The target is an IDEAL domain-containing protein from Bacillales.

Target sequence: MSLTEYNAKYEYIIRSNISDRQKALKLADLMSDMEGHLRNDIGEHRNKEAHALYKKISLLSSLL

Starting nanobody, our binder, numbered sequentially along the chain: QVQLVESGGGLVQAGDSLRLSCAASGRNVSLYKMGWFRQAPGKERERVASIYVDGGSTDYADSVKGRFTISRDNAKRTLYLQMNTLKPEDTAVYYCAAADEYLNMYWGQGTQVTVSS

The predicted pose of the binder on its target:
């Protein structure tokens, strides 16, 4: 899954008409999917953006 | 437009207590989820505690459970973190955070807490 697709899934979750707890669960699932992608990274500059998105999602999810 | 301003940090000894405050301003800020995060040198920013709008649902990082207490006073638009039995490992910049209804996050500038042994 590409960074663009991860961003789209994140935005879809955030804008859904579901509870914040349900959003937190879906964001946790998204983070789990991203962890596999991030583990396969080999230090390219583009992958920095994927790590930044992961960190943003992690911080928000931990508040919900 | 949300502004968050932390206060109450300082230099203390291990075993001491501190109380942090976060003054929040902005439309509907009393309806926002809020929490405390911290960042130690060389480490990622981490959640310390969070509290829901109703003040009843709280969550804590394992490292602070039983020692720290988050609370909020919606009339004063203030979030608190009571930190008891402080340890050198608690040394960090502490940040107040809030999430609005669209889940945009807002951050304060941070307040330094330093715990010496």
């Amino acid at each position: 899954m590409s960074l663009t697709e991860y961003n789209a899934k994140y935005e879809y979750i955030i804008r859904s008409n579901i509870s914040d707890r349900q959003k937190a669960l879906k964001l946790a699932d998204l983070m789990s999917d991203m962890e596999g992608h991030l583990r396969n990274d080999i230090g390219e500059h583009r992958n920095k953006e994927a790590h930044a998105l992961y960190k943003k999602i992690s911080l928000l999810s931990s508040l919900l | 437009q949300v502004q968050l301003v932390e206060s109450g940090g300082g230099l203390v000894q291990a075993g001491d207590s501190l109380r942090l405050s976060c003054a929040a301003s902005g439309r509907n800020v009393s309806l926002y989820k809020m929490g405390w995060f911290r960042q130690a040198p060389g480490k990622e920013r981490e959640r310390v505690a969070s509290i829901y709008v109703d003040g009843g649902s709280t969550d804590y990082a394992d490292s602070v459970k039983g020692r720290f207490t988050i609370s909020r006073d919606n009339a004063k638009r203030t979030l608190y973190l009571q930190m008891n039995t402080l340890k050198p490992e608690d040394t960090a910049v502490y940040y107040c955070a809030a999430a609005d209804e669209y889940l945009n996050m807002y951050w304060g500038q941070g307040t330094q807490v330093t715990v010496s042994s």

Every structure and outcome here is a computer prediction, and none has been tested at the bench.

## Candidate 1

We begin with L103N, and predicted binding is reduced. In the binder's CDR3 loop, L103 rests against the target's I14, L60 and L64. Asparagine is polar and probably covers this greasy patch less well, though the complex is too uncertain to read its contacts. The starting nanobody remains our working design.

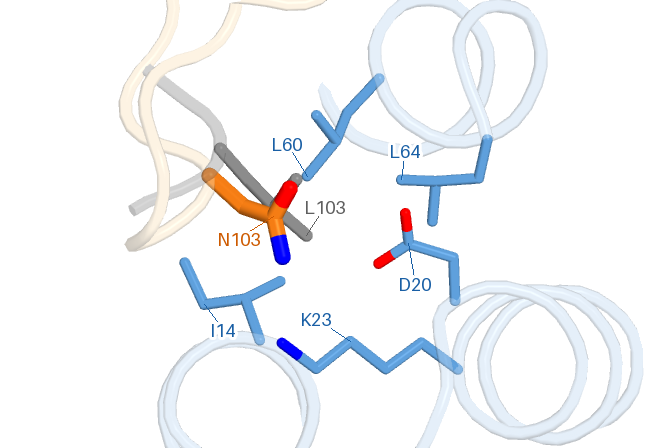
L103N beside target I14, D20, K23, L60 and L64, with the old side chain gray, the new one orange and target residues blue. Each close-up shows one of several predicted models, with close polar atoms joined by dashes; the text follows the consensus of the predictions, so the two can differ.

## Candidate 2

G35R brings a large predicted loss. The binder's G35, in CDR1, only grazes target L63, and with arginine no reliable binding arrangement emerges. Glycine has no side chain, so a long, charged replacement may simply not fit. We keep glycine.

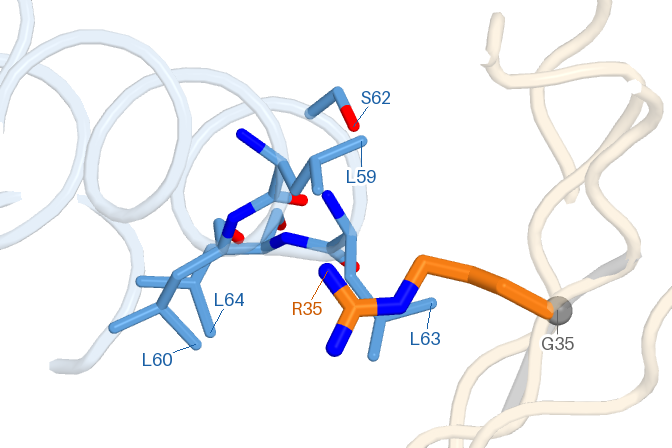
G35R laid onto the earlier design's pose, with target L59, L60, S62, L63 and L64.

## Candidate 3

L103M+M105F is predicted to weaken binding sharply. These CDR3 residues share the target's L60, with L103 also meeting I14 and L64, and M105 meeting L59. Both replacements are hydrophobic, so shape may be the trouble. Without a dependable complex we cannot divide the blame, and both changes are dropped.

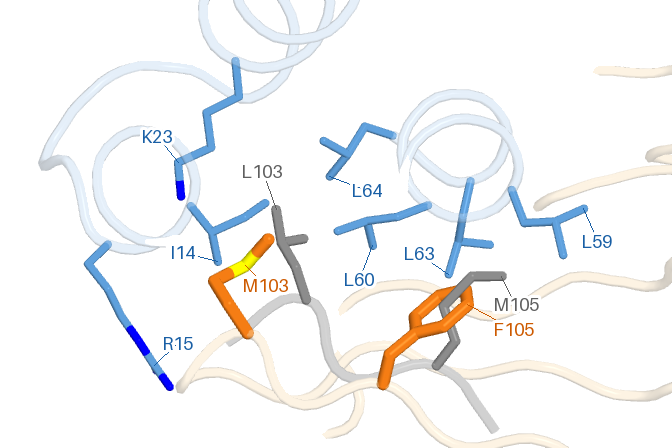
L103M+M105F with target I14, R15, K23, L59, L60, L63 and L64.

## Candidate 4

With M105W, predicted binding is greatly reduced. The binder's flexible methionine lies against target L59 and L60, whereas the tryptophan variant cannot be placed with confidence. A broad, rigid ring is plausibly too much for this spot, so methionine stays.

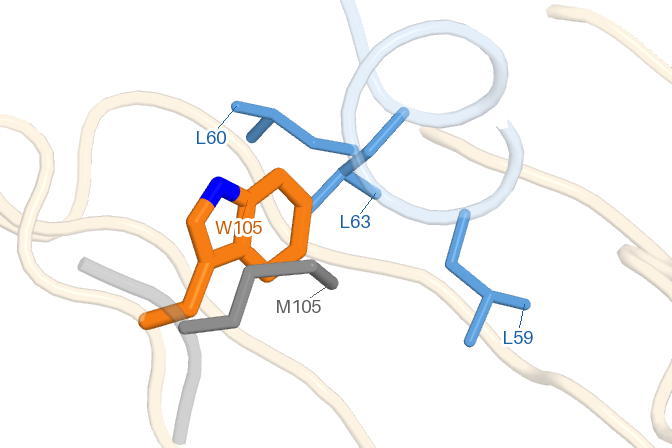
M105W laid onto the earlier design's pose, with target L59, L60 and L63.

## Candidate 5

L103W gives a predicted loss. Tryptophan offers plenty of nonpolar surface for the target's I14, L60 and L64, yet leucine's contacts give way to an uncertain complex. The double ring may be the wrong shape, and we set it aside.

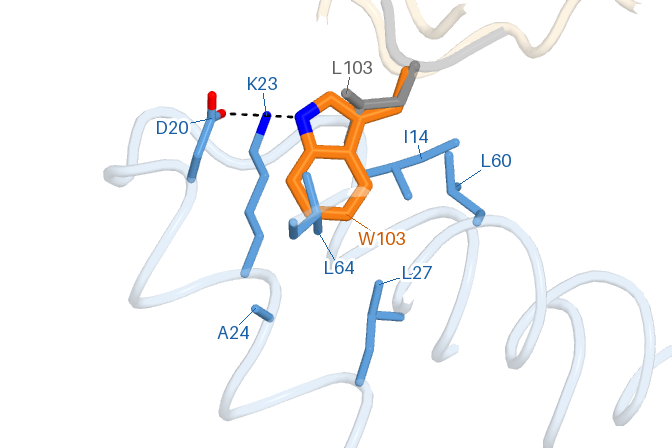
L103W with target I14, D20, K23, A24, L27, L60 and L64.

## Candidate 6

L103I is predicted to weaken binding. Isoleucine matches leucine in size but branches closer to the backbone, which may alter its reach toward target I14, L60 and L64. No trustworthy placement is available to check this. The working design keeps leucine.

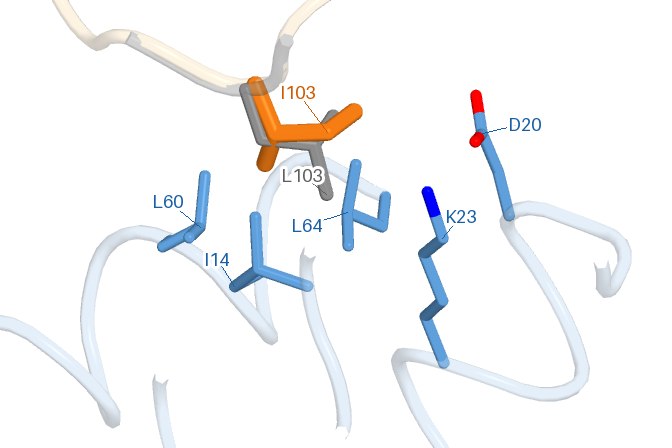
L103I with target I14, D20, K23, L60 and L64.

## Candidate 7

For L103D, predicted binding is reduced, and the docking is again unresolved. Aspartate would put a negative charge where leucine meets the target's hydrophobic patch, near the target's own negative D20. Either could be costly, and we leave the change behind.

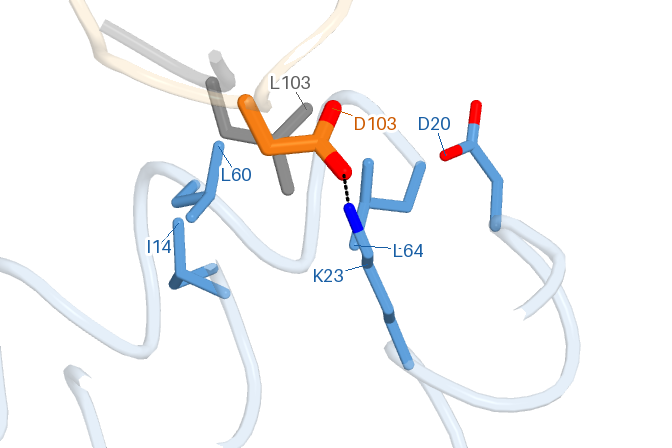
L103D with target I14, D20, K23, L60 and L64.

## Candidate 8

M34F+L103N leaves predicted binding essentially unchanged. In CDR1, F34 only skims target L63, as methionine did. The binder's N103 gives up target I14 and L64, keeps L60 and forms a hydrogen bond to D20. The binder's Y52 also shifts its hydrogen bond from the target's L64 backbone to D20.

Since L103N alone gave a predicted loss, M34F seems to compensate, though its own contacts don't show how. Neither change is carried forward.

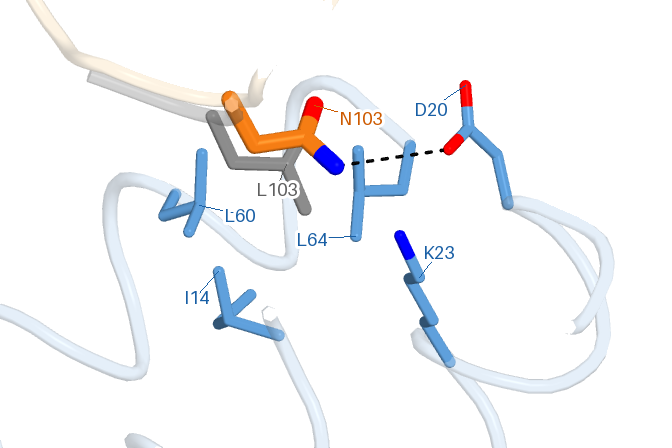
The L103N change of this pair, with target I14, D20, K23, L60 and L64.

## Candidate 9

S50N yields a predicted gain. In the binder's CDR2, serine hardly reaches target S62 and L63, while asparagine settles against L63. The slightly longer side chain may fill a gap, apparently outweighing the loss of the hydrogen bond from binder Y52 to the target's L64 backbone. S50N enters the working design.

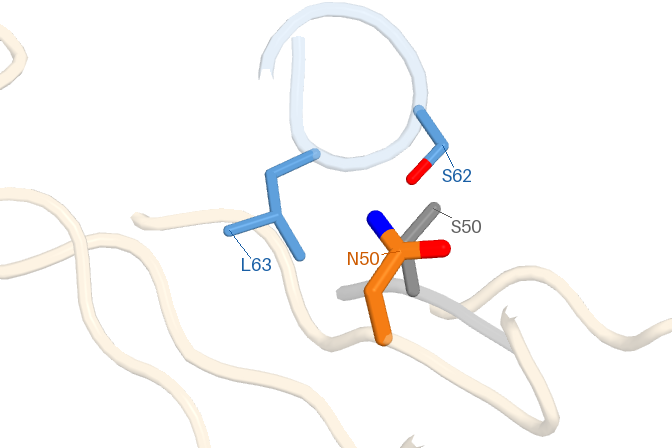
S50N with target S62 and L63.

## Candidate 10

With Y32H, predicted binding is reduced. Neither ring at this CDR1 position makes lasting contact with the target. Elsewhere, the binder's R47 and N50 gain hydrogen bonds to the backbone of target S62 and L63 respectively, and its L103 meets target K23. These added contacts don't explain the outcome, and tyrosine stays.

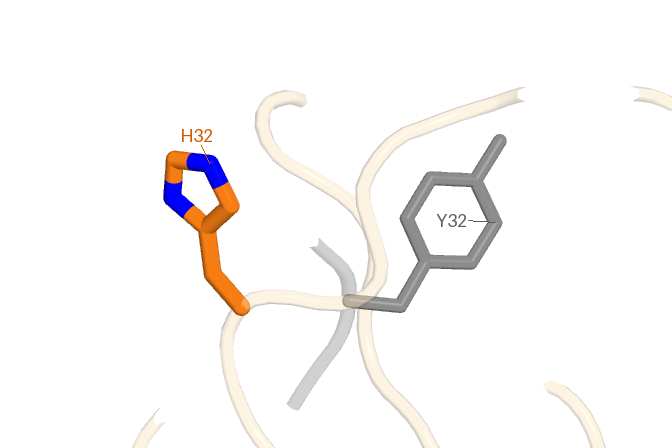
Y32H, with no target residue close enough to draw.

## Candidate 11

G55S is predicted to weaken binding severely. The binder's G55, in CDR2, has no persistent contact with the target, yet serine leaves the whole complex in doubt. Glycine allows backbone shapes that serine finds harder, so an effect on the loop is possible. We retain glycine.

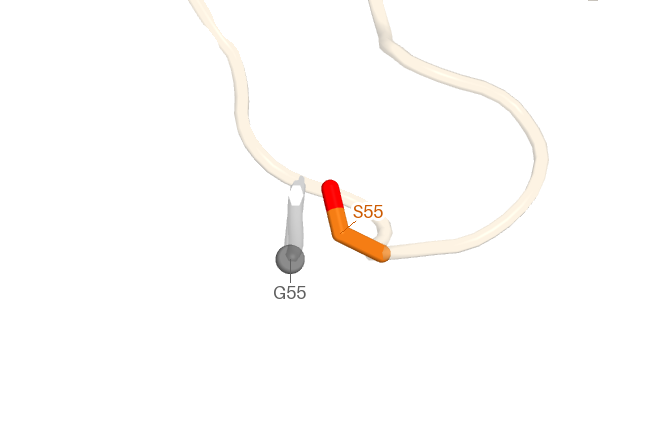
G55S, with no target residue near enough to show.

## Candidate 12

Next comes L103Y, and predicted binding is improved. Tyrosine keeps leucine's contacts with target I14, L60 and L64, and also lies against and hydrogen bonds to target D20 and K23. The binder's K33 no longer nestles against D20, though their salt bridge survives.

Tyrosine seems to suit a site that is greasy on one side and charged on the other, having both a nonpolar ring and a polar hydroxyl. L103Y joins S50N in the working design.

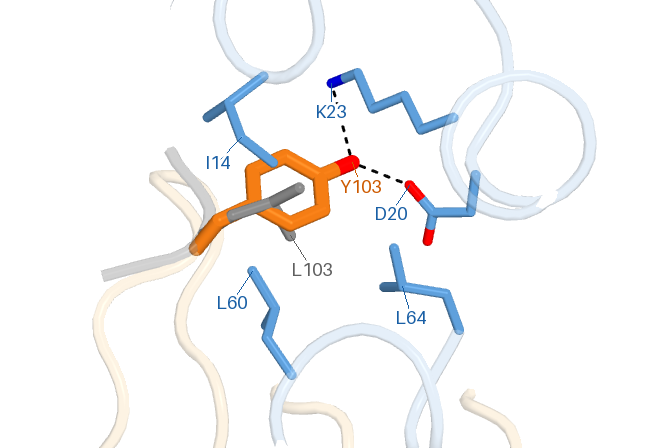
L103Y with target I14, D20, K23, L60 and L64.

## Candidate 13

G35F produces a large predicted loss. The binder's glycine just brushes target L63, and phenylalanine leaves no credible complex. Charged and hydrophobic replacements have now fared alike, which points to a lack of room. Glycine remains.

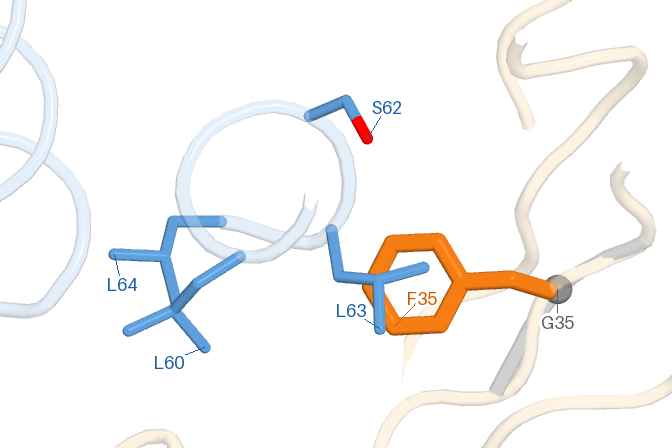
G35F laid onto the earlier design's pose, with target L60, S62, L63 and L64.

## Candidate 14

G55S, now in the presence of Y103, is predicted to weaken binding. Like glycine, serine stays clear of the target, but the nearby binder residue Y52 loses its contact with target L64. A shift in CDR2 could account for that. The working design stands.

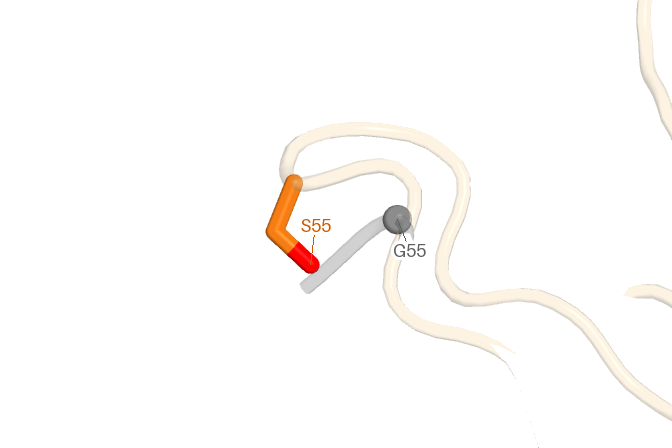
G55S, with no target residue within drawing range.

## Candidate 15

With Y32H+G55S, predicted binding is improved. The binder's H32 touches and hydrogen bonds to target D20, which tyrosine did not, while S55 stays away from the target. The binder's K33 trades its salt bridge with D20 for contact with target L63 and hydrogen bonds to the backbone of L63 and L64. Binder Y52 again lets go of L64.

Set against G55S alone, adding histidine turns a predicted loss into a gain, perhaps by taking over D20 and freeing K33. Yet Y32H alone gave a predicted loss before Y103 was present, so its value seems to depend on its companions. Both changes enter the working design.

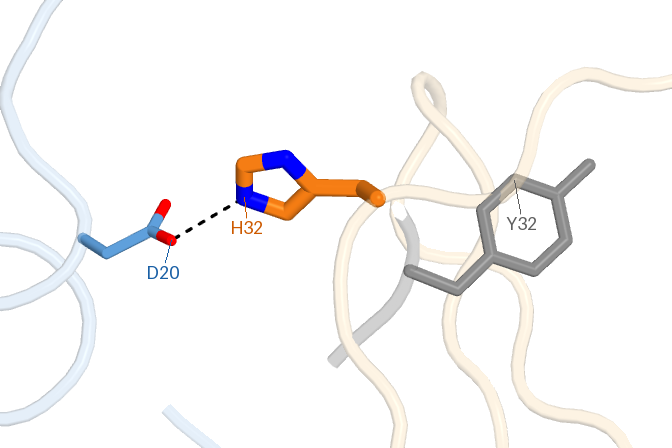
The Y32H change of this pair, with target D20.

## Candidate 16

A98V results in a predicted loss. At this CDR3 position, alanine and valine both make only glancing contact with target L63. However, the binder's H32 no longer rests against target D20, and its K33 returns to the D20 salt bridge, losing its backbone hydrogen bonds to target L63 and L64. Valine's extra bulk may disturb neighboring CDR1, so we keep alanine.

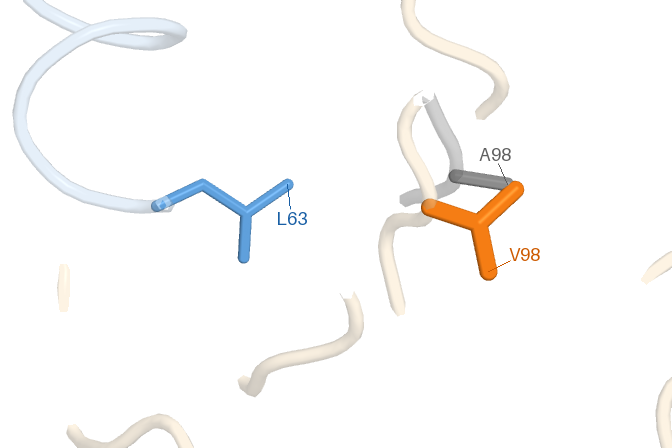
A98V with target L63.

## Candidate 17

After M105I, predicted binding is about the same. The binder's methionine touches target L59, L60 and L63, while isoleucine keeps L60 and meets K56 instead. Binder W107 gains contact with target K55 and K56, but binder R47 loses its hold on target S62, and binder Y52 no longer lies against target D20. The exchanges appear to cancel, and methionine stays.

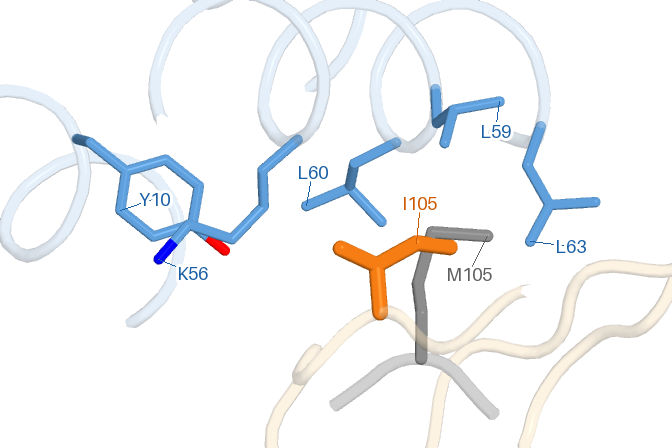
M105I with target Y10, K56, L59, L60 and L63.

## The final design

The best design overall is candidate 15, carrying Y32H+S50N+G55S+L103Y. Its interface is modelled with confidence, and its predicted binding is greatly improved over the start.

Final sequence: QVQLVESGGGLVQAGDSLRLSCAASGRNVSLHKMGWFRQAPGKERERVANIYVDSGSTDYADSVKGRFTISRDNAKRTLYLQMNTLKPEDTAVYYCAAADEYYNMYWGQGTQVTVSS

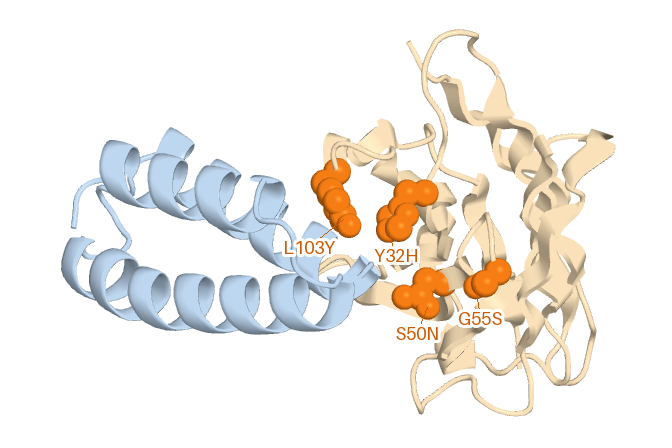
The whole final complex, with the target pale blue, the binder pale orange and side chains that differ from the start as orange spheres.

## What this target wants

The predictions favor a binder that covers the target's hydrophobic I14, L59, L60, L63 and L64 while offering hydrogen bonds to its D20. Tyrosine at binder position 103 does both. The binder's M105, F37 and W107 add nonpolar cover, and its R45 also lies against target L59. Position 105 appears to prefer a nonaromatic hydrophobic side chain, with isoleucine doing about as well as methionine.

Around that core, the predictions favor polar partners. The binder's H32 and Y52 hydrogen bond to target D20, its K33, R47 and N50 bond to the backbone of the target's final residues, S62 to L64, and its E44 forms a salt bridge with target K55.

The things to avoid in the binder are bulk at 35, aromatic rings at 105, valine at 98, and asparagine, aspartate, isoleucine or tryptophan as lone changes at 103. Finally, the predictions favor H32 and S55 only as a pair, seen here alongside N50 and Y103, so each is best judged in the company of the other changes.